The target is a Nocardia protein containing a putative pyridoxamine 5'-phosphate oxidase domain.

Target sequence: MNPEVKTDELARVIADYDLAHLITVGDNSLPRVVPVHPVPHSGRLHVPAPGSHTRDNVAARPAVSLVWAPREPTGYSLIVDGLGTLEDDQLVIAPTRAILHRVAAPGQVAAEGECGNDCRVIPL

Starting minibinder: QNNKNGLSDRQIILILAVRSIQYARRAAAAGGDPELERRARAAYERGLRFAENDPELRRILESLIESDQ

Predicted structure:
């Protein structure tokens, strides 16, 4: 098995970003969005000290997403979908899909100077 | 989730909302940088245009922006 290759690639990509937002799903399918700095470790992403509402959401609905916005408006957003587990005072996220996406996907966003649909899957 | 080879409408709204939120937070950290504030507003406005004929997407976008405080 080669867990460092998977961890290193996603971790390397994350290092090019600053702040993430964690999206969890509450009752009535309403999203909760909180700022986080996930720490990559051993193929997982660790979010220390999640708030009580975030913890409640993950306990009921473990599917979560992380989104990083690019520093430059023409850069790629990083989206990581995963499954969350509460371990003591941490939320530990097992990534299930990681995608780099540049805004102006076909038919959804019409922004000047942006390329068309450009999704790049990061191997996990 | 309706995610075949691309992003669902909800995921696009998440991306635009997070762009707006993160630029606004960076602006505040920089003491109110007007260029970062403009970028935050632009991302939000793009989200509104994306959701203009879909009230549920608009509600989701507004909820995401408000929840970040």
């Amino acid at each position: 098995m080669n867990p460092e290759v998977k961890t290193d690639e996603l971790a390397r990509v994350i290092a090019d970003y600053d702040l993430a937002h964690l999206i969890t799903v509450g009752d009535n399918s309403l999203p909760r969005v909180v700022p986080v700095h996930p720490v990559p470790h051993s193929g997982r992403l660790h979010v220390p000290a999640p708030g009580s509402h975030t913890r409640d959401n993950v306990a009921a609905r473990p599917a979560v997403s992380l989104v990083w916005a690019p520093r430059e408006p023409t850069g790629y957003s990083l989206i990581v979908d995963g499954l969350g587990t509460l371990e003591d005072d941490q939320l530990v996220i097992a990534p299930t899909r990681a995608i780099l996406h540049r805004v102006a996907a076909p038919g959804q966003v019409a922004a000047e100077g942006e390329c068309g649909n450009d999704c790049r899957v990061i191997p996990l | 989730q309706n995610n075949k080879n691309g992003l669902s409408d909800r995921q696009i709204i998440l991306i635009l909302a997070v762009r707006s939120i993160q630029y606004a937070r960076r602006a505040a950290a920089a003491g109110g940088d007007p260029e970062l504030e403009r970028r935050a507003r632009a991302a939000y406005e793009r989200g509104l245009r994306f959701a203009e004929n879909d009230p549920e997407l608009r509600r989701i976008l507004e909820s995401l922006i408000e929840s970040d405080q």

All structures here are predicted, and every effect on binding is judged from those models rather than measured.

Does the binder swap Y23→M, in helix 1, weaken or strengthen the predicted grip?

Result: It weakens it, so the starting design stays. Y23 only grazes the target loop from P70 to P73. The methionine design cannot be placed reliably, so its contacts offer no explanation.

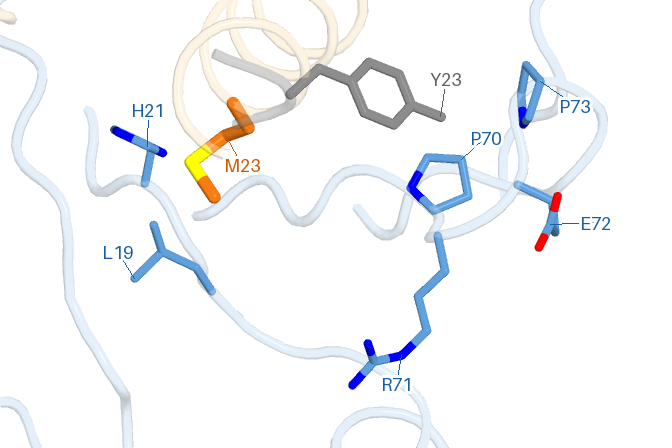
Y23→M laid onto the earlier pose, with the old side chain gray, the new one orange, and target residues, including P70 to P73, blue. Dashes in these pictures mark polar contacts in a single prediction; the text counts only contacts that most of the models share.

Does L16→M, in helix 1, improve predicted binding?

Result: No, it is roughly neutral and is not kept. L16 rests against target V103, whereas methionine finds no lasting partner, which suggests that this contact contributes little.

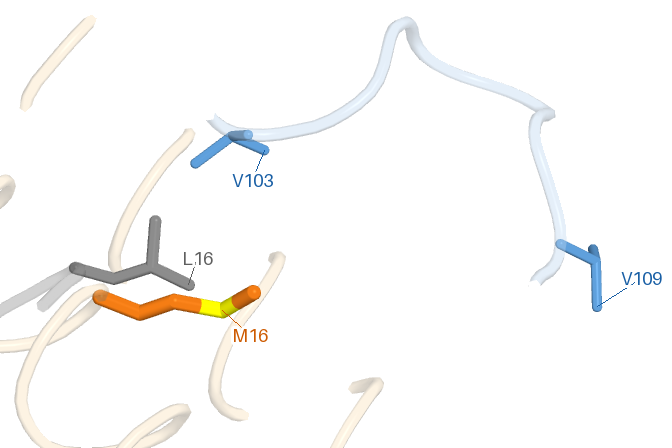
L16→M with target V103 and V109.

Is pairing Y23→M with R39→F, in helix 2, likely to hurt the interaction?

Result: Yes, it is predicted to hurt, and both are dropped. Binder R39 lies against target P73, on the loop that Y23 brushes, but the new design's placement is uncertain. Y23→M is unfavorable alone, so the phenylalanine need not be at fault.

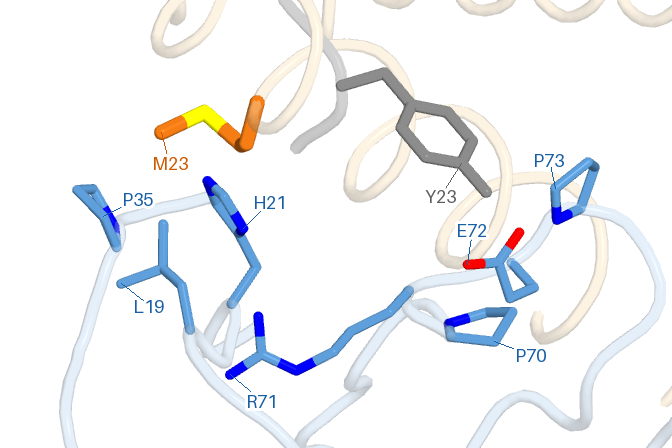
Y23→M laid onto the earlier pose, with target L19, H21, P35 and P70 to P73.

Are R19→T in helix 1 and R46→K in helix 2 together likely to strengthen binding?

Result: No, the prediction is about neutral, and neither is kept. Both arginines touch target V103, and R19 also meets P70 and hydrogen-bonds to the backbone of P73 and G75. Without a dependable model of the new complex, it is unclear why replacing them costs so little.

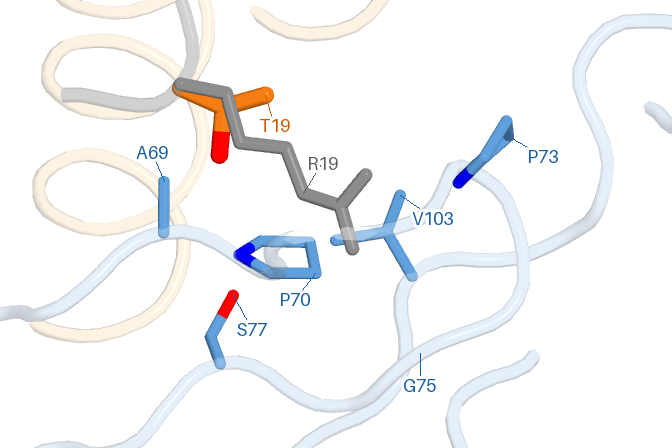
R19→T with target P70, P73, G75 and V103.

How would R46→M alone change the binder's engagement with the target?

Result: Modelled engagement is essentially unchanged, and the starting design stays. Arginine's packing against target V103 gives way to a glancing contact with Q108, so that packing seems dispensable.

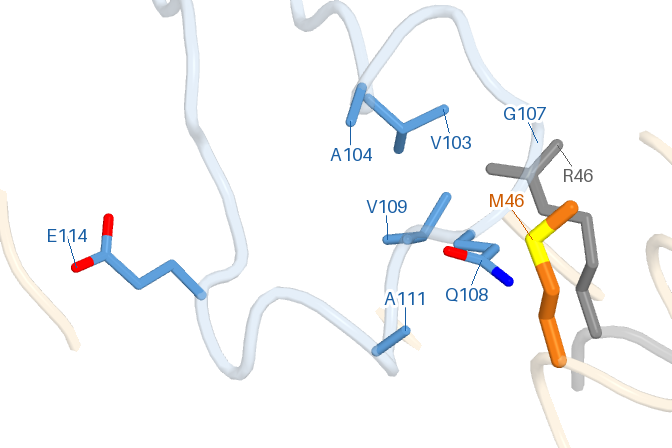
R46→M near target V103, Q108 and V109.

What is the net effect of combining Q22→T, in helix 1, with R46→E?

Result: A large predicted gain, making this the best design so far. Q22 lies against target L19, H21 and A69, hydrogen-bonding to H21 and to the backbone of the other two. The shorter threonine retains only the packing on A69. Binder E46 hardly reaches target V103, while binder Q11 gains contact with target I79. A smaller residue at 22 may let helix 1 settle better, although the two swaps are not separated here. Both carry forward.

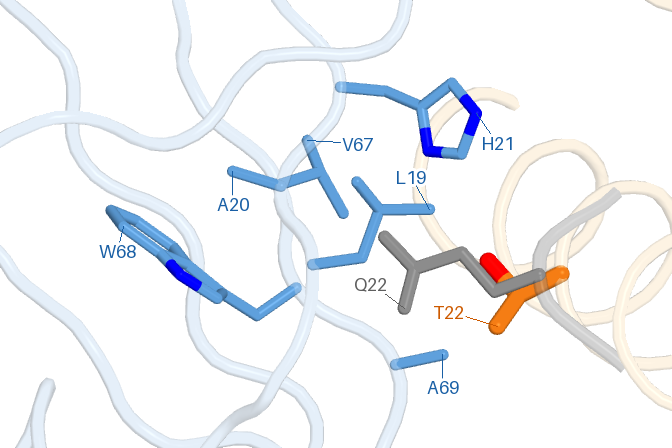
Q22→T with target L19, H21 and A69.

Does D68→A, in helix 3, loosen or tighten the grip of the best design so far?

Result: It tightens the predicted grip and is kept. D68 skims target H21 and V33. Alanine skims only V33, and the neighboring binder S67 now settles against that valine. Removing a charge beside a hydrophobic strand residue plausibly makes close approach less costly.

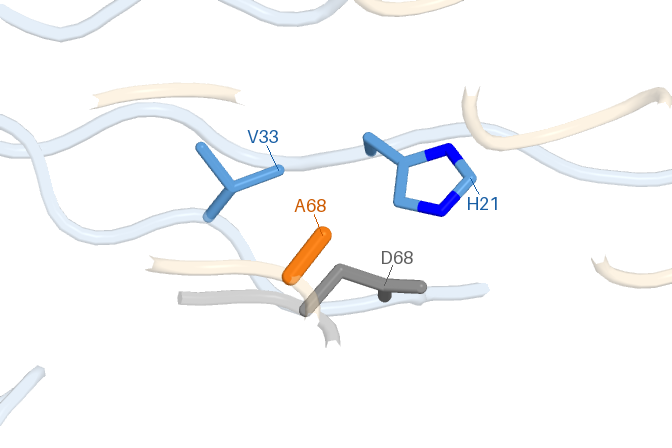
D68→A with target H21 and V33.

Does N53→D in a loop, together with L61→F in helix 3, improve binding?

Result: No, the pair is computed to be roughly neutral and is left behind. Neither position holds a contact with the target before or after. A salt bridge appears between binder R39 and target E72, without evident benefit.

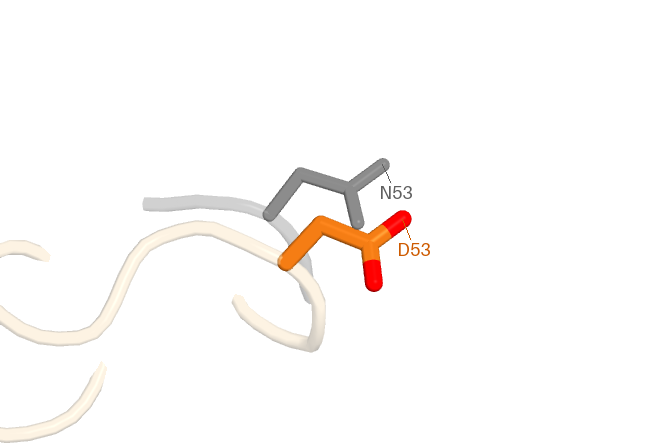
N53→D, with no target residue near enough to draw.

Are I60→R and A68→Y, both in helix 3, likely to hurt the interaction?

Result: Yes, predicted binding worsens, and neither is kept. I60 and A68 lightly touch target P31 and V33, respectively. The new design sits differently: R60 hydrogen-bonds to target S77 and the backbone of P73 and G75, while Y68 lies against target I79, D81, R97 and I99 and hydrogen-bonds to D81. These contacts belong to another, apparently poorer, arrangement and do not simply add to the old interface.

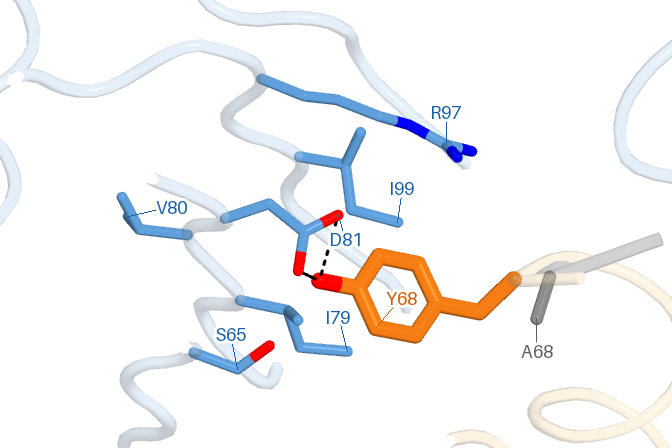
A68→Y with the old binder laid onto the new pose, near target I79, D81, R97 and I99.

Are I15→L and V18→M, in helix 1, likely to strengthen binding?

Result: No, they are expected to weaken it and are dropped. Binder position 15 keeps target S77 and H101 and adds V67 and I79, while position 18 keeps H21 and V67 and adds V33. Despite further gains nearby, binder L64 loses target I23 and V33. The reshaped side chains may crowd that part of helix 3 off the strands.

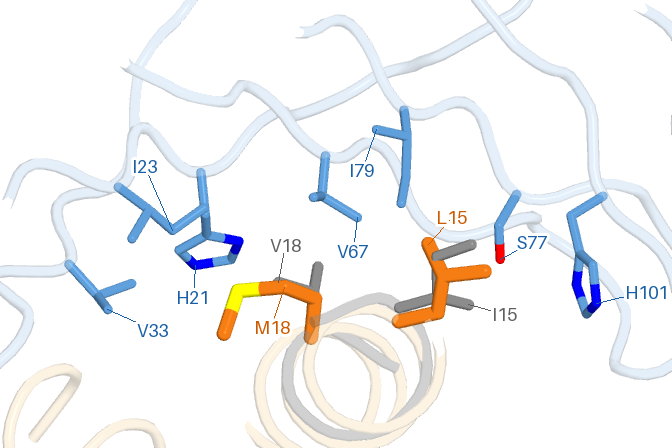
V18→M and I15→L with target H21, V33, V67, I79 and H101.

How would N5→L in the N-terminal loop, with R19→N, change engagement?

Result: Modelled engagement weakens, so neither is kept. Binder position 5 trades a faint contact with target C119 for packing on V121. R19 lies against target P70 and P73 and hydrogen-bonds to the P73 backbone, whereas asparagine bonds to S77 instead. Binder Q11 and I15 also lose target I79 and S77, respectively, hinting that helix 1 sits less well.

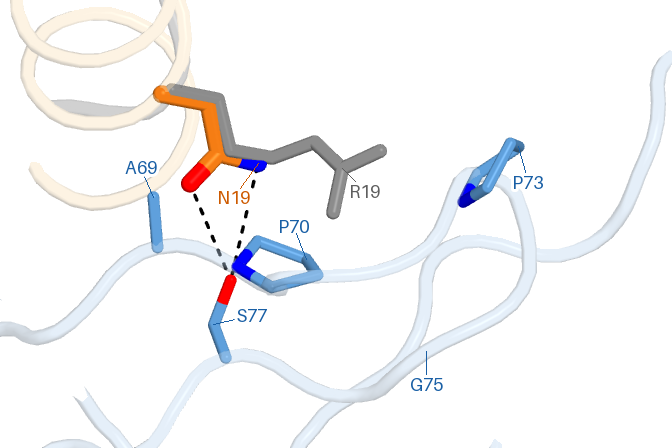
R19→N with target P70, P73 and S77.

What is the net effect of G6→D, in the same binder loop, combined with R19→A?

Result: A large predicted loss, and both are discarded. Binder position 6 keeps its backbone hydrogen bond to target R97. Alanine gives up arginine's hold on target P70 and P73 and only grazes A69, and binder Q11 again loses target I79. The lost reach, the added negative charge or both may be responsible. R19→T with R46→K is tolerated in the starting design, so any need for arginine seems to depend on context.

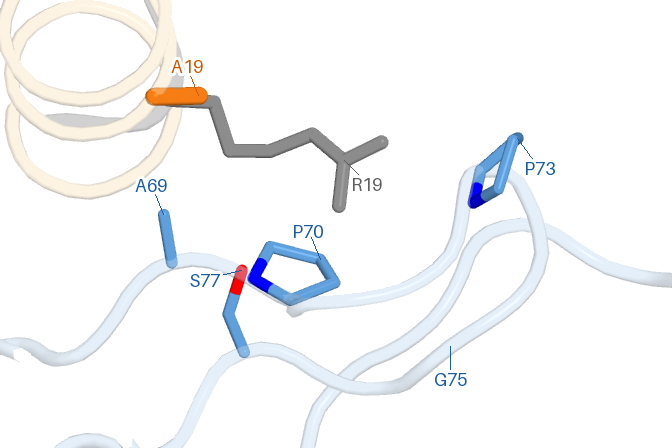
R19→A with target A69, P70 and P73.

Does E46→M weaken or strengthen the grip?

Result: Neither, the predicted grip is essentially unchanged, and E46 stays. Both side chains just brush target V103, and the salt bridge from binder R39 to target E72 reappears without clear benefit. Position 46 seems largely indifferent to charge.

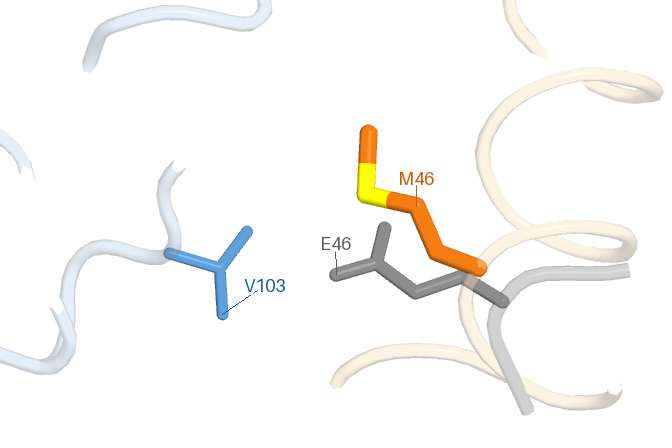
E46→M beside target V103.

Does G6→Q, together with S63→W in helix 3, improve binding?

Result: No, it is roughly neutral in the prediction, and neither is kept. Glutamine preserves the backbone bond to target R97 and adds contact with E114 and C115. Tryptophan extends serine's packing on target P31 to L30, with a hydrogen bond to the P31 backbone. Losses may offset these and other gains: binder I15 leaves target S77, L64 leaves target I23, and S67 loses its bond to the target V33 backbone.

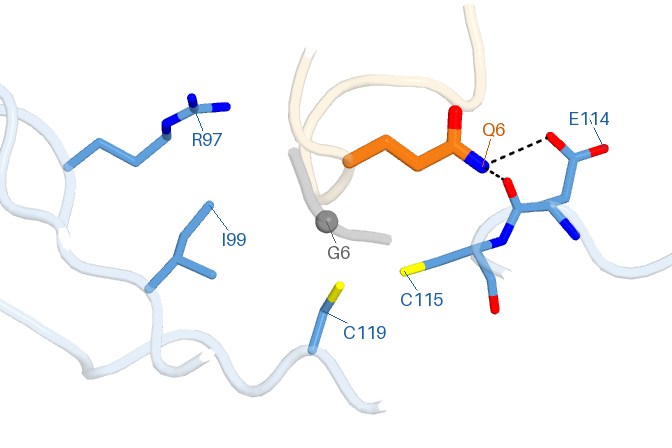
G6→Q with target R97, E114 and C115.

Are I21→E and R26→D, in helix 1, likely to hurt the interaction?

Result: Yes, predicted binding is far worse, and both are dropped. I21 rests on target H21, which glutamate scarcely reaches. R26 forms a salt bridge with target D18 and hydrogen-bonds to the backbone of P70 and R71. Aspartate, short and negatively charged, does none of this. Binder L7, Q11 and I15 lose packing too. Repulsion from D18 and poorer cover of H21 could each contribute.

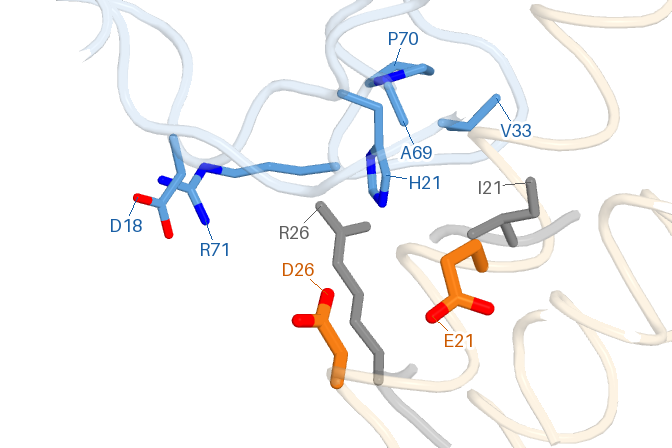
R26→D and I21→E with target D18, H21, P70 and R71.

Are L14→Y in helix 1 and R39→Y in helix 2 likely to strengthen binding?

Result: Yes, predicted binding improves, and both are kept. L14 touches only target I23, while the broader tyrosine also covers P31, S65 and I79. Y39 lies on target P73, as arginine does. Binder R10, I60 and S63 gain contacts along target S29 to P31, though binder S67 loses its packing on target V33. Fuller coverage of the strands may explain the gain, but neither swap is tested alone.

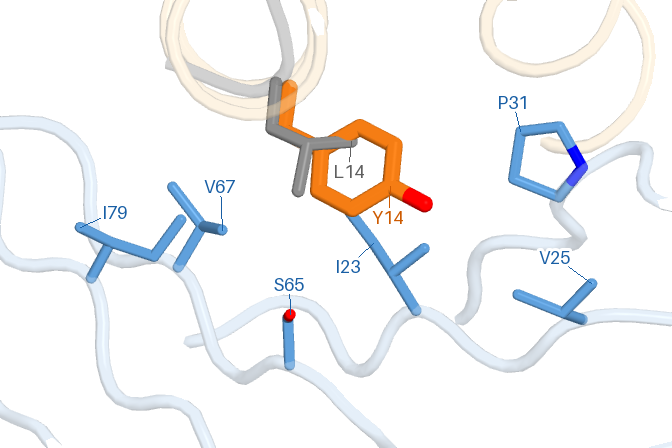
L14→Y with target I23, P31, S65 and I79.

The best design overall carries L14→Y, Q22→T, R39→Y, R46→E and D68→A. Its interface is modelled with confidence, and it is predicted to bind far better than the start.

Final sequence: QNNKNGLSDRQIIYILAVRSITYARRAAAAGGDPELERYARAAYEEGLRFAENDPELRRILESLIESAQ

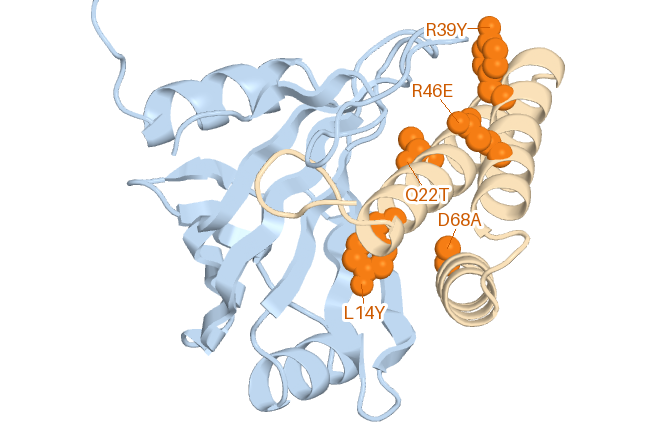
The final complex, with the target pale blue, the binder pale orange, and side chains that differ from the start as orange spheres.

The predictions favor a binder whose helix 1 lays hydrophobic side chains across the target's strands: an aromatic at 14 over target I23, P31 and I79, and compact branched residues at 15, 18 and 21 against target I79, H101, V67 and H21. Along the target loop from A69 to P73, they favor a small threonine at 22, tyrosines at 23 and 39, and arginines at 19 and 26 that reach the backbone, with R26 also pairing with target D18. Most of these preferences rest on paired swaps.

On the flanks, the favored design sets G6 and L7 against target R97 to H101, and I60, S63, L64 and S67 along target L30 to V33, with a small, uncharged residue at 68. Binder positions 16 and 46 appear tolerant. The combinations to avoid are acids at 21 and 26, leucine at 15 with methionine at 18, bulky residues at 60 and 68, and a shortened 19 alongside changes at 5 or 6. Methionine at 23 is disfavored even alone.